User: How can a binder grip a site that mixes acidic, basic and aromatic side chains? The target is an archaeal DUF4258 domain-containing protein.

Target sequence: MNIRLSQETPKGKYLEVDCENQLVQIIFTWHSLDAIEDYEMTLENILNYLLYPEEVVKGHANRYIAHRRLNHHLARVVYEYDGRNVIVITFYISYVNRYFREGKYEDKILS

Starting 80-residue minibinder: MTIREYILSAYEEAKSLDSEKEIALYIREKANILYEYVTSNPGDLSKEQAEERAYALYKGFKKLANPDDDSLLIAALRLV

Structure prediction before any mutation:
Amino acid sequence: MNIRLSQETPKGKYLEVDCENQLVQIIFTWHSLDAIEDYEMTLENILNYLLYPEEVVKGHANRYIAHRRLNHHLARVVYEYDGRNVIVITFYISYVNRYFREGKYEDKILS
Amino acid sequence: MTIREYILSAYEEAKSLDSEKEIALYIREKANILYEYVTSNPGDLSKEQAEERAYALYKGFKKLANPDDDSLLIAALRLV
């Protein structure tokens, strides 16, 4: 995974990421960046969870939630699409026993 | 359940947790769940207005990580 471009936009931080021979366009909303910082995590941590999830479940409306297990905790990355952009709405930590399902993918950012 | 009821319930539940770390994790989780809900359910608000409201609620809600301080609860509830 290699970040090719990073720039600020009115919506948040826009990234172009080379991953698995694909170019992925991602916007981290300003709120999602605050959430990541509040958890003392890095943007690269969340990118890893978003692009290499152990499962993806449906969220509210047209949203999806990427899951990654961190021991007994569960990273939950909430995202939606705006055209070809993946918009990271927010991020938070919960528990595996509360939200982790059967490792299925309701959506795949990487083909 | 209303946003006010959600915040009050989270505040009361946080009081039963044993450590500042557990309280902070619980409140952060609840605050981000609320953020996601408000931005996905704008009602009569524009998308931008819903995001502004959700962010204000998020900031107020995070302050409840100290659940023994009712003045922070009162401040957070003004945002609803």

Reply: It has to cover nonpolar surface while finding partners for the polar groups it buries. All structures and binding outcomes here are computed, not measured.

User: The first trial makes binder mutations p.Glu36Arg and p.Tyr58Phe. Glu36 contacts target His60, Arg63 and Val78; Tyr58 touches target His31 and hydrogen-bonds to Asp38. Tighter, looser or the same?

Reply: Far looser, as predicted. Arg36 gives up a salt bridge to target Arg63 and approaches Arg76, while Phe58 cannot bond to Asp38. Charge repulsion probably contributes.

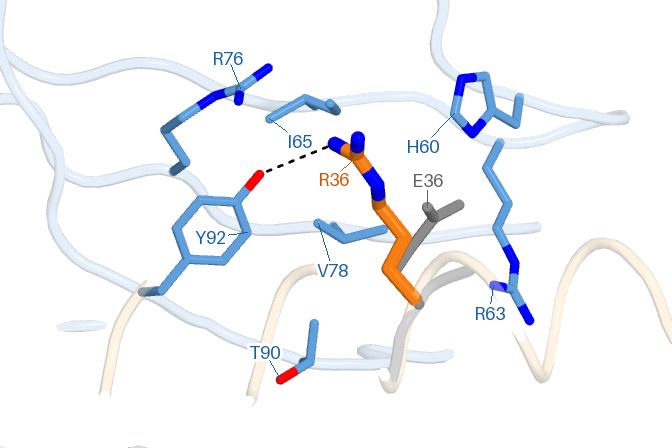
Binder p.Glu36Arg, old side chain gray and new orange, with target His60, Arg63 and Arg76 in blue. Here and below, any dashes link polar atoms that lie close in one sampled model; the description keeps to bonds found in a majority of the models.

User: Would p.Tyr35Trp, p.Glu36Gln, p.Tyr58Arg and p.Lys62Ile mature affinity? Tyr35 rests on target His31 and Ile89, and Lys62 pairs with target Asp38.

Reply: No, predicted affinity erodes sharply. Arg58 bridges to target Asp34 and Asp38, but the salt bridges from binder positions 36, 47 and 62 disappear, which may outweigh that gain.

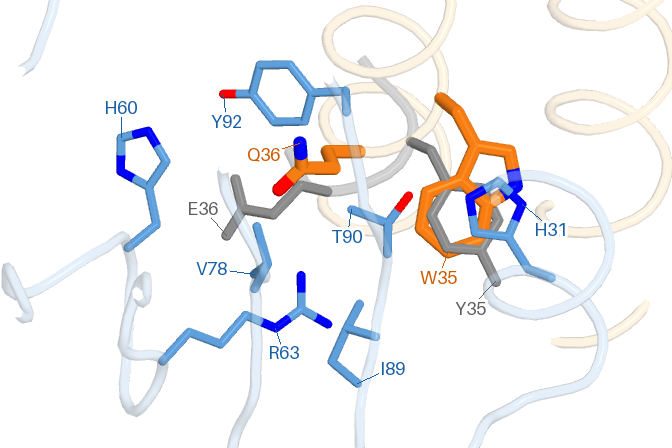
Mutations p.Glu36Gln and p.Tyr35Trp, with target His31, Arg63 and Ile89.

User: Take p.Arg28Lys, p.Glu29Trp, p.Asn32Gln and p.Glu36Arg. On the target, Arg28 touches Tyr39; Glu29 meets Tyr92, Ser94 and Arg98; Asn32 meets His31, Thr90 and Tyr92. Is this the better binder?

Reply: No, predicted far worse. No reliable bound arrangement emerges, so contacts cannot tell us which mutation matters.

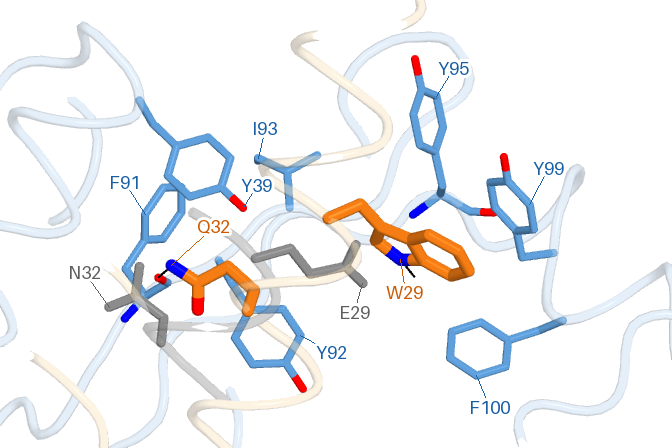
Mutations p.Glu29Trp and p.Asn32Gln, with target Tyr39, Tyr92 and Tyr99.

User: What is the verdict on p.Ile33Leu with p.Tyr35Phe? Ile33 lies against target Tyr92, and Tyr35 against target His31 and Ile89.

Reply: Modelled binding is much looser. Both replacements keep the same partners, so the contacts leave this loss unexplained.

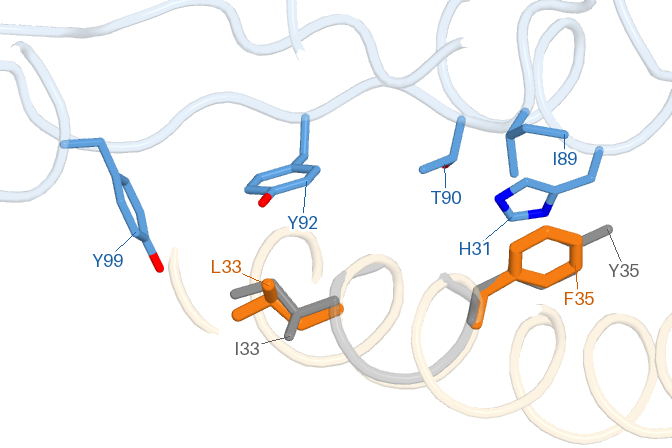
Mutations p.Tyr35Phe and p.Ile33Leu, with target His31, Ile89 and Tyr92.

User: Are p.Arg28His and p.Tyr55Glu affinity-maturing? Arg28 leans on target Tyr39, and Tyr55 hydrogen-bonds to target Asp34.

Reply: Yes, predicted affinity improves, and this becomes the current lead. His28 touches target Asp38 and Tyr39, and Glu55 hydrogen-bonds to target His31. Together these may offset placing Glu55 near the like-charged Asp34.

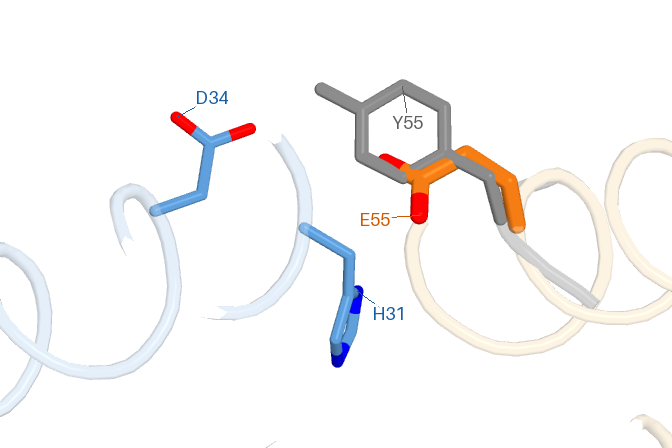
Mutation p.Tyr55Glu, with target His31 and Asp34.

User: Does adding p.Glu36Asp and p.Arg78Glu make a better binder? Glu36 bonds to target His60 and Arg63; binder Arg78 has no lasting target contact.

Reply: No, predicted comparable. The shorter Asp36 loses His60 but keeps target Val78 and the Arg63 salt bridge, which may suffice. Binder Glu78 stays unengaged.

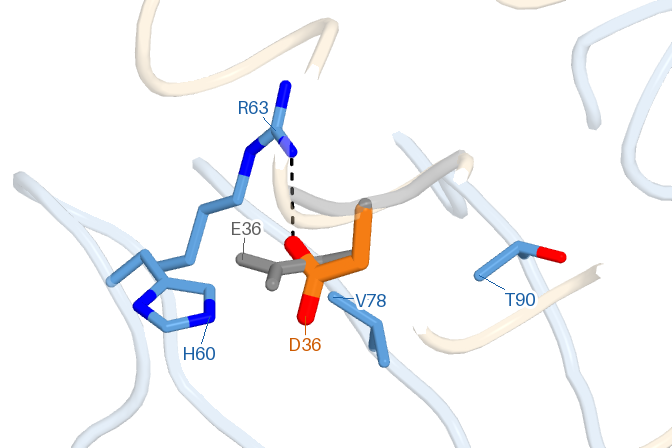
Mutation p.Glu36Asp, with target His60, Arg63 and Val78.

User: Next come p.Asn32Tyr and p.Tyr35Leu. Asn32 hydrogen-bonds to target His31 and Thr90, and Tyr35 touches that histidine. Tighter, looser or unchanged?

Reply: Far looser in the prediction. Tyr32 reaches target Ala35 and Asp38 but loses both original hydrogen bonds, while Leu35 touches His31 and Thr90. A large ring may be a poor substitute for a compact amide.

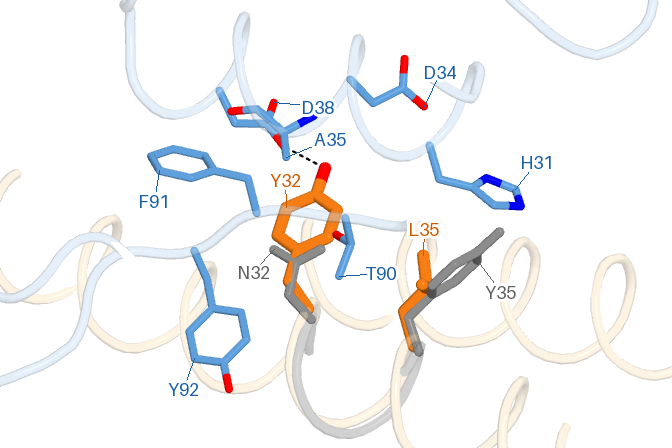
Mutations p.Asn32Tyr and p.Tyr35Leu, with target His31, Ala35, Asp38 and Thr90.

User: Would p.Glu36Leu with p.Glu55Gln mature affinity? Glu36 pairs with target Arg63; Glu55 bonds to target His31 near Asp34.

Reply: No, computed affinity stays flat. Leu36 nestles against target Arg63, Val78, Ile89 and Thr90, and Gln55 hydrogen-bonds to both His31 and Asp34. These gains plausibly balance the lost salt bridge.

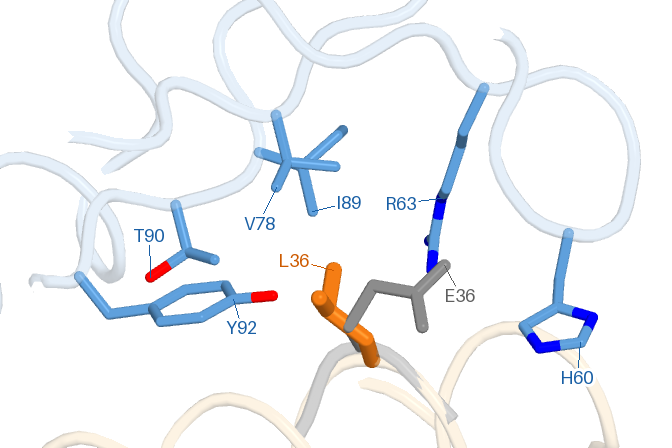
Mutation p.Glu36Leu, with target Arg63, Val78, Ile89 and Thr90.

User: Consider p.Glu29Asp, p.Asn32Ser, p.Glu36Thr and p.Thr39Gln. On the target, Glu29 pairs with Arg98, Asn32 bonds to His31 and Thr90, and the other two hold Arg63. A better binder?

Reply: No, predicted far worse, and the binder shifts. Asp29 and Gln39 keep their arginine partners, but Ser32 loses both hydrogen bonds and Thr36 only grazes the target. The shorter side chains may lack reach.

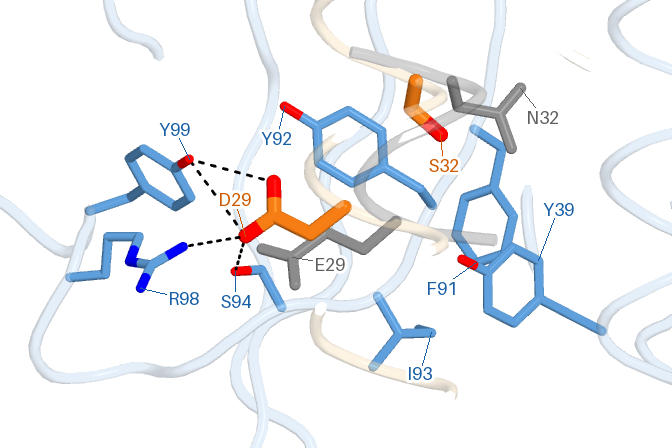
Mutations p.Glu29Asp and p.Asn32Ser, with target Tyr92, Ser94, Arg98 and Tyr99.

User: Give a verdict on p.Tyr35Phe with p.Tyr58Gln. Both tyrosines touch target His31, and Tyr58 also bonds to target Asp38.

Reply: Binding is expected to be far looser. Phe35 still touches His31; Gln58 hydrogen-bonds to it but loses Asp38. Removing the ring at 58 may hurt, though p.Tyr35Phe also features in an earlier large loss.

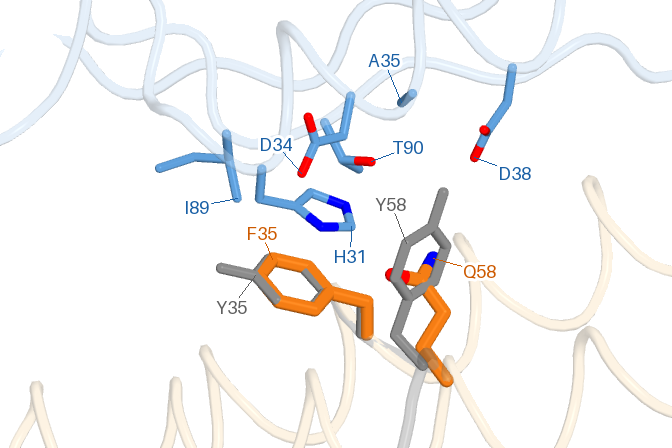
Mutations p.Tyr35Phe and p.Tyr58Gln, with target His31, Asp38 and Ile89.

User: Do p.Glu36His and p.Tyr58Phe mature affinity? Glu36 bonds to target His60 and Arg63, and Tyr58 to target Asp38.

Reply: No, predicted affinity holds level. His36 lies against target Gly59, His60, Arg63 and Val78, perhaps compensating for the salt bridge, and Phe58 keeps target His31. This suggests that Arg36 is the first trial's larger problem.

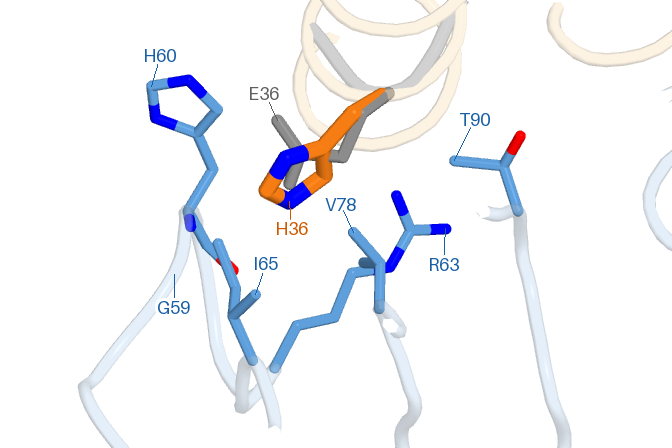
Mutation p.Glu36His, with target Gly59, His60, Arg63 and Val78.

User: Is p.Leu25Phe with p.Glu36Gln the better binder? Leu25 touches target Tyr39, and Glu36 holds target His60 and Arg63.

Reply: No, predicted worse. Phe25 trades Tyr39 for target His73, Ile93, Ser94 and Tyr95. Gln36 loses the salt bridge and the His60 hydrogen bond without gaining packing, a possible cause.

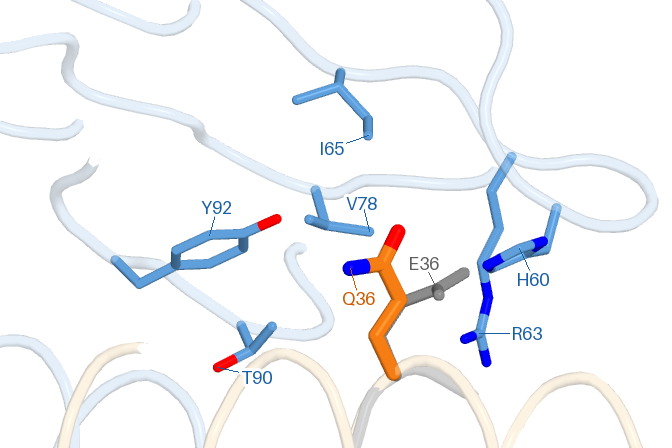
Mutation p.Glu36Gln, with target His60, Arg63 and Val78.

User: Now p.Lys47Arg and p.Pro67Ile. Lys47 pairs with target Glu80, while Pro67 sits in a binder loop without a steady target partner. Tighter, looser or the same?

Reply: Predicted tighter, so both join the current lead. Arg47 keeps the Glu80 bridge despite nearing target Arg63, and Ile67 makes no lasting contact. Arginine's broad charged group might pair better, but the contacts show no clear cause.

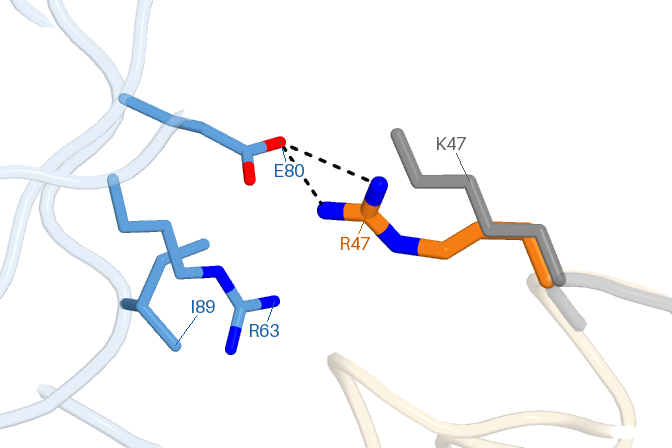
Mutation p.Lys47Arg, with target Arg63, Glu80 and Ile89.

User: Would p.Tyr58His with p.Lys62Glu count as affinity-maturing? Both old residues engage target Asp38 from the binder's third helix.

Reply: No, modelled affinity erodes. His58 keeps target His31 but loses the Asp38 hydrogen bond, and Glu62 probably repels the aspartate that lysine attracts.

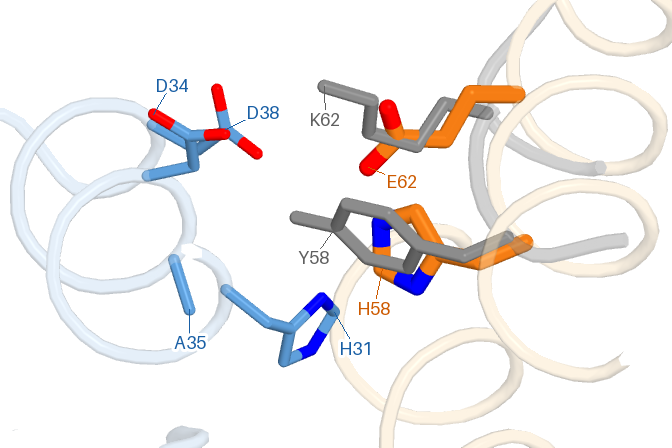
Mutations p.Tyr58His and p.Lys62Glu, with target His31 and Asp38.

User: Do p.Asn32Ile and p.Lys62Arg give a better binder? Asn32 bonds to target His31 and Thr90, and Lys62 to target Asp38.

Reply: No, predicted far worse. Arg62 preserves the salt bridge, while Ile32 touches target Tyr39, Thr90 and Tyr92 without hydrogen-bonding. The missing amide seems the likelier cause.

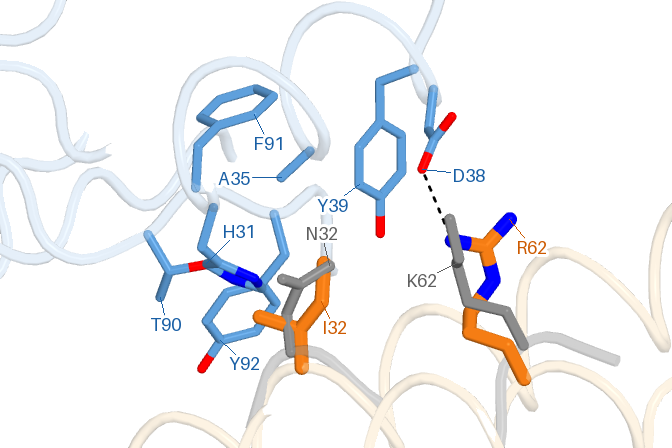
Mutations p.Asn32Ile and p.Lys62Arg, with target His31, Asp38, Thr90 and Tyr92.

User: What is the verdict on p.Lys21Glu, p.Ser40Ile, p.Asp44Gly and p.Lys59Asp? Ser40 just brushes target His60, Ala61 and Arg63; the others lack steady target contacts.

Reply: Tighter, by prediction, and all four enter the current lead. Ile40 settles against His60 as binder Glu36 lets go of it. That packing may help, although the other three, still without target partners, could act through charge or folding.

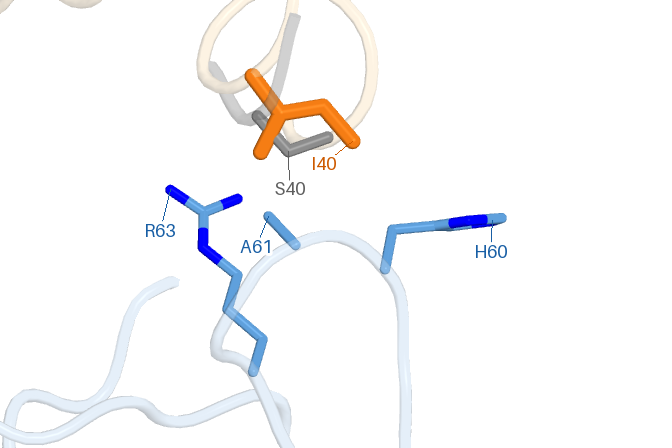
Mutation p.Ser40Ile, with target His60, Ala61 and Arg63.

User: Would p.Glu36Arg, p.Ile40Tyr, p.Arg47Lys and p.Glu55Asp mature affinity? The old residues contact target Arg63, His60, Glu80 and His31, respectively.

Reply: No, expected affinity falls steeply. The binder cannot be placed with confidence, so its contacts are unknown. Repulsion at Arg36 is a suspect, but this trial does not isolate it.

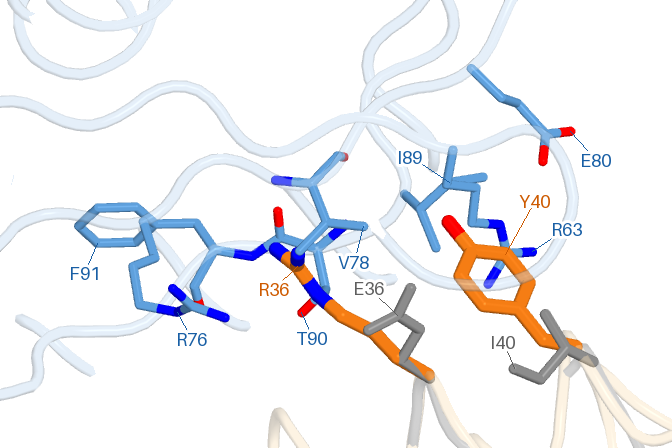
Mutations p.Glu36Arg and p.Ile40Tyr laid onto the earlier design's pose, with target Arg63, Arg76 and Glu80.

User: Is p.His28Val with p.Glu29Met the better binder? His28 touches target Tyr39; Glu29 hydrogen-bonds to target Ser94 and pairs with Arg98.

Reply: No, predicted far worse. Val28 touches target Asp38 and Tyr39, and Met29 covers target Tyr92, Ile93 and Ser94. The Ser94 hydrogen bond and Arg98 bridge vanish, as does binder Glu36's bridge to target Arg63. Packing apparently cannot repay those losses.

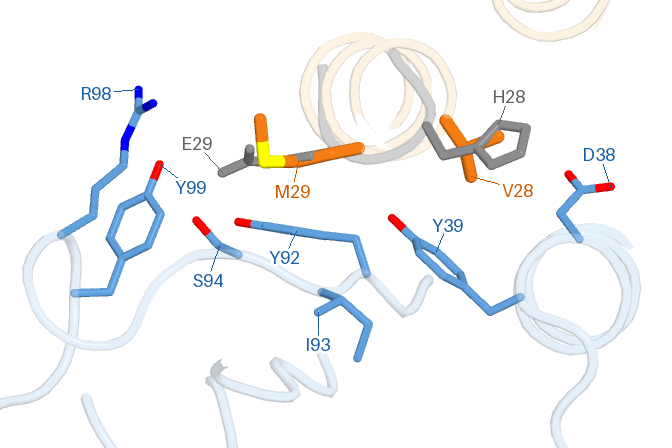
Mutations p.Glu29Met and p.His28Val, with target Tyr39, Tyr92, Ser94 and Arg98.

User: Which design is best overall?

Reply: The one carrying p.Lys21Glu, p.Arg28His, p.Ser40Ile, p.Asp44Gly, p.Lys47Arg, p.Tyr55Glu, p.Lys59Asp and p.Pro67Ile. It is predicted to bind far better than the start, with a confidently modelled interface.

Final sequence: MTIREYILSAYEEAKSLDSEEEIALYIHEKANILYEYVTINPGGLSREQAEERAEALYDGFKKLANIDDDSLLIAALRLV

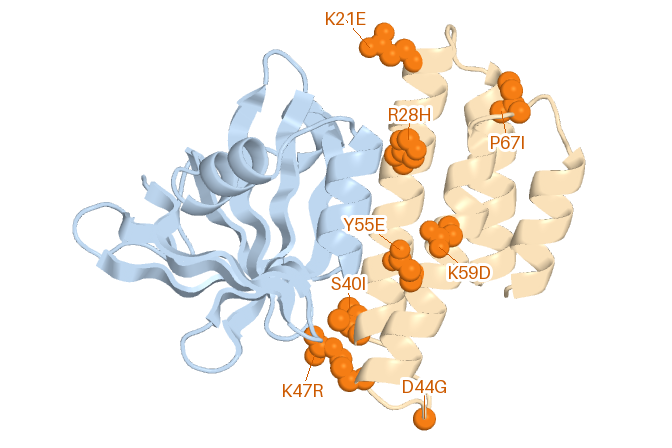
The final complex, target pale blue and binder pale orange, with side chains that differ from the start as orange spheres.

User: What does this target want from a binder?

Reply: Along the binder's second helix, the predictions favor an acid at 29 for target Ser94 and Arg98, and asparagine at 32 for target His31 and Thr90. Around these, they favor His28, Ile33, Tyr35 and Ile40 against target Tyr39, Tyr92, His31 and His60, respectively. Position 36 is more permissive, accepting an acid that pairs with target Arg63, or leucine or histidine with broader packing.

On the third helix, they favor positive charges at 47 and 62 for target Glu80 and Asp38, plus a hydrogen-bonding side chain at 55 and tyrosine or phenylalanine at 58 for target His31. They disfavor arginine at 36, an acid at 62, and replacing Glu29, Asn32 or Tyr35, even conservatively. Because every trial combines mutations, each of these preferences remains an inference.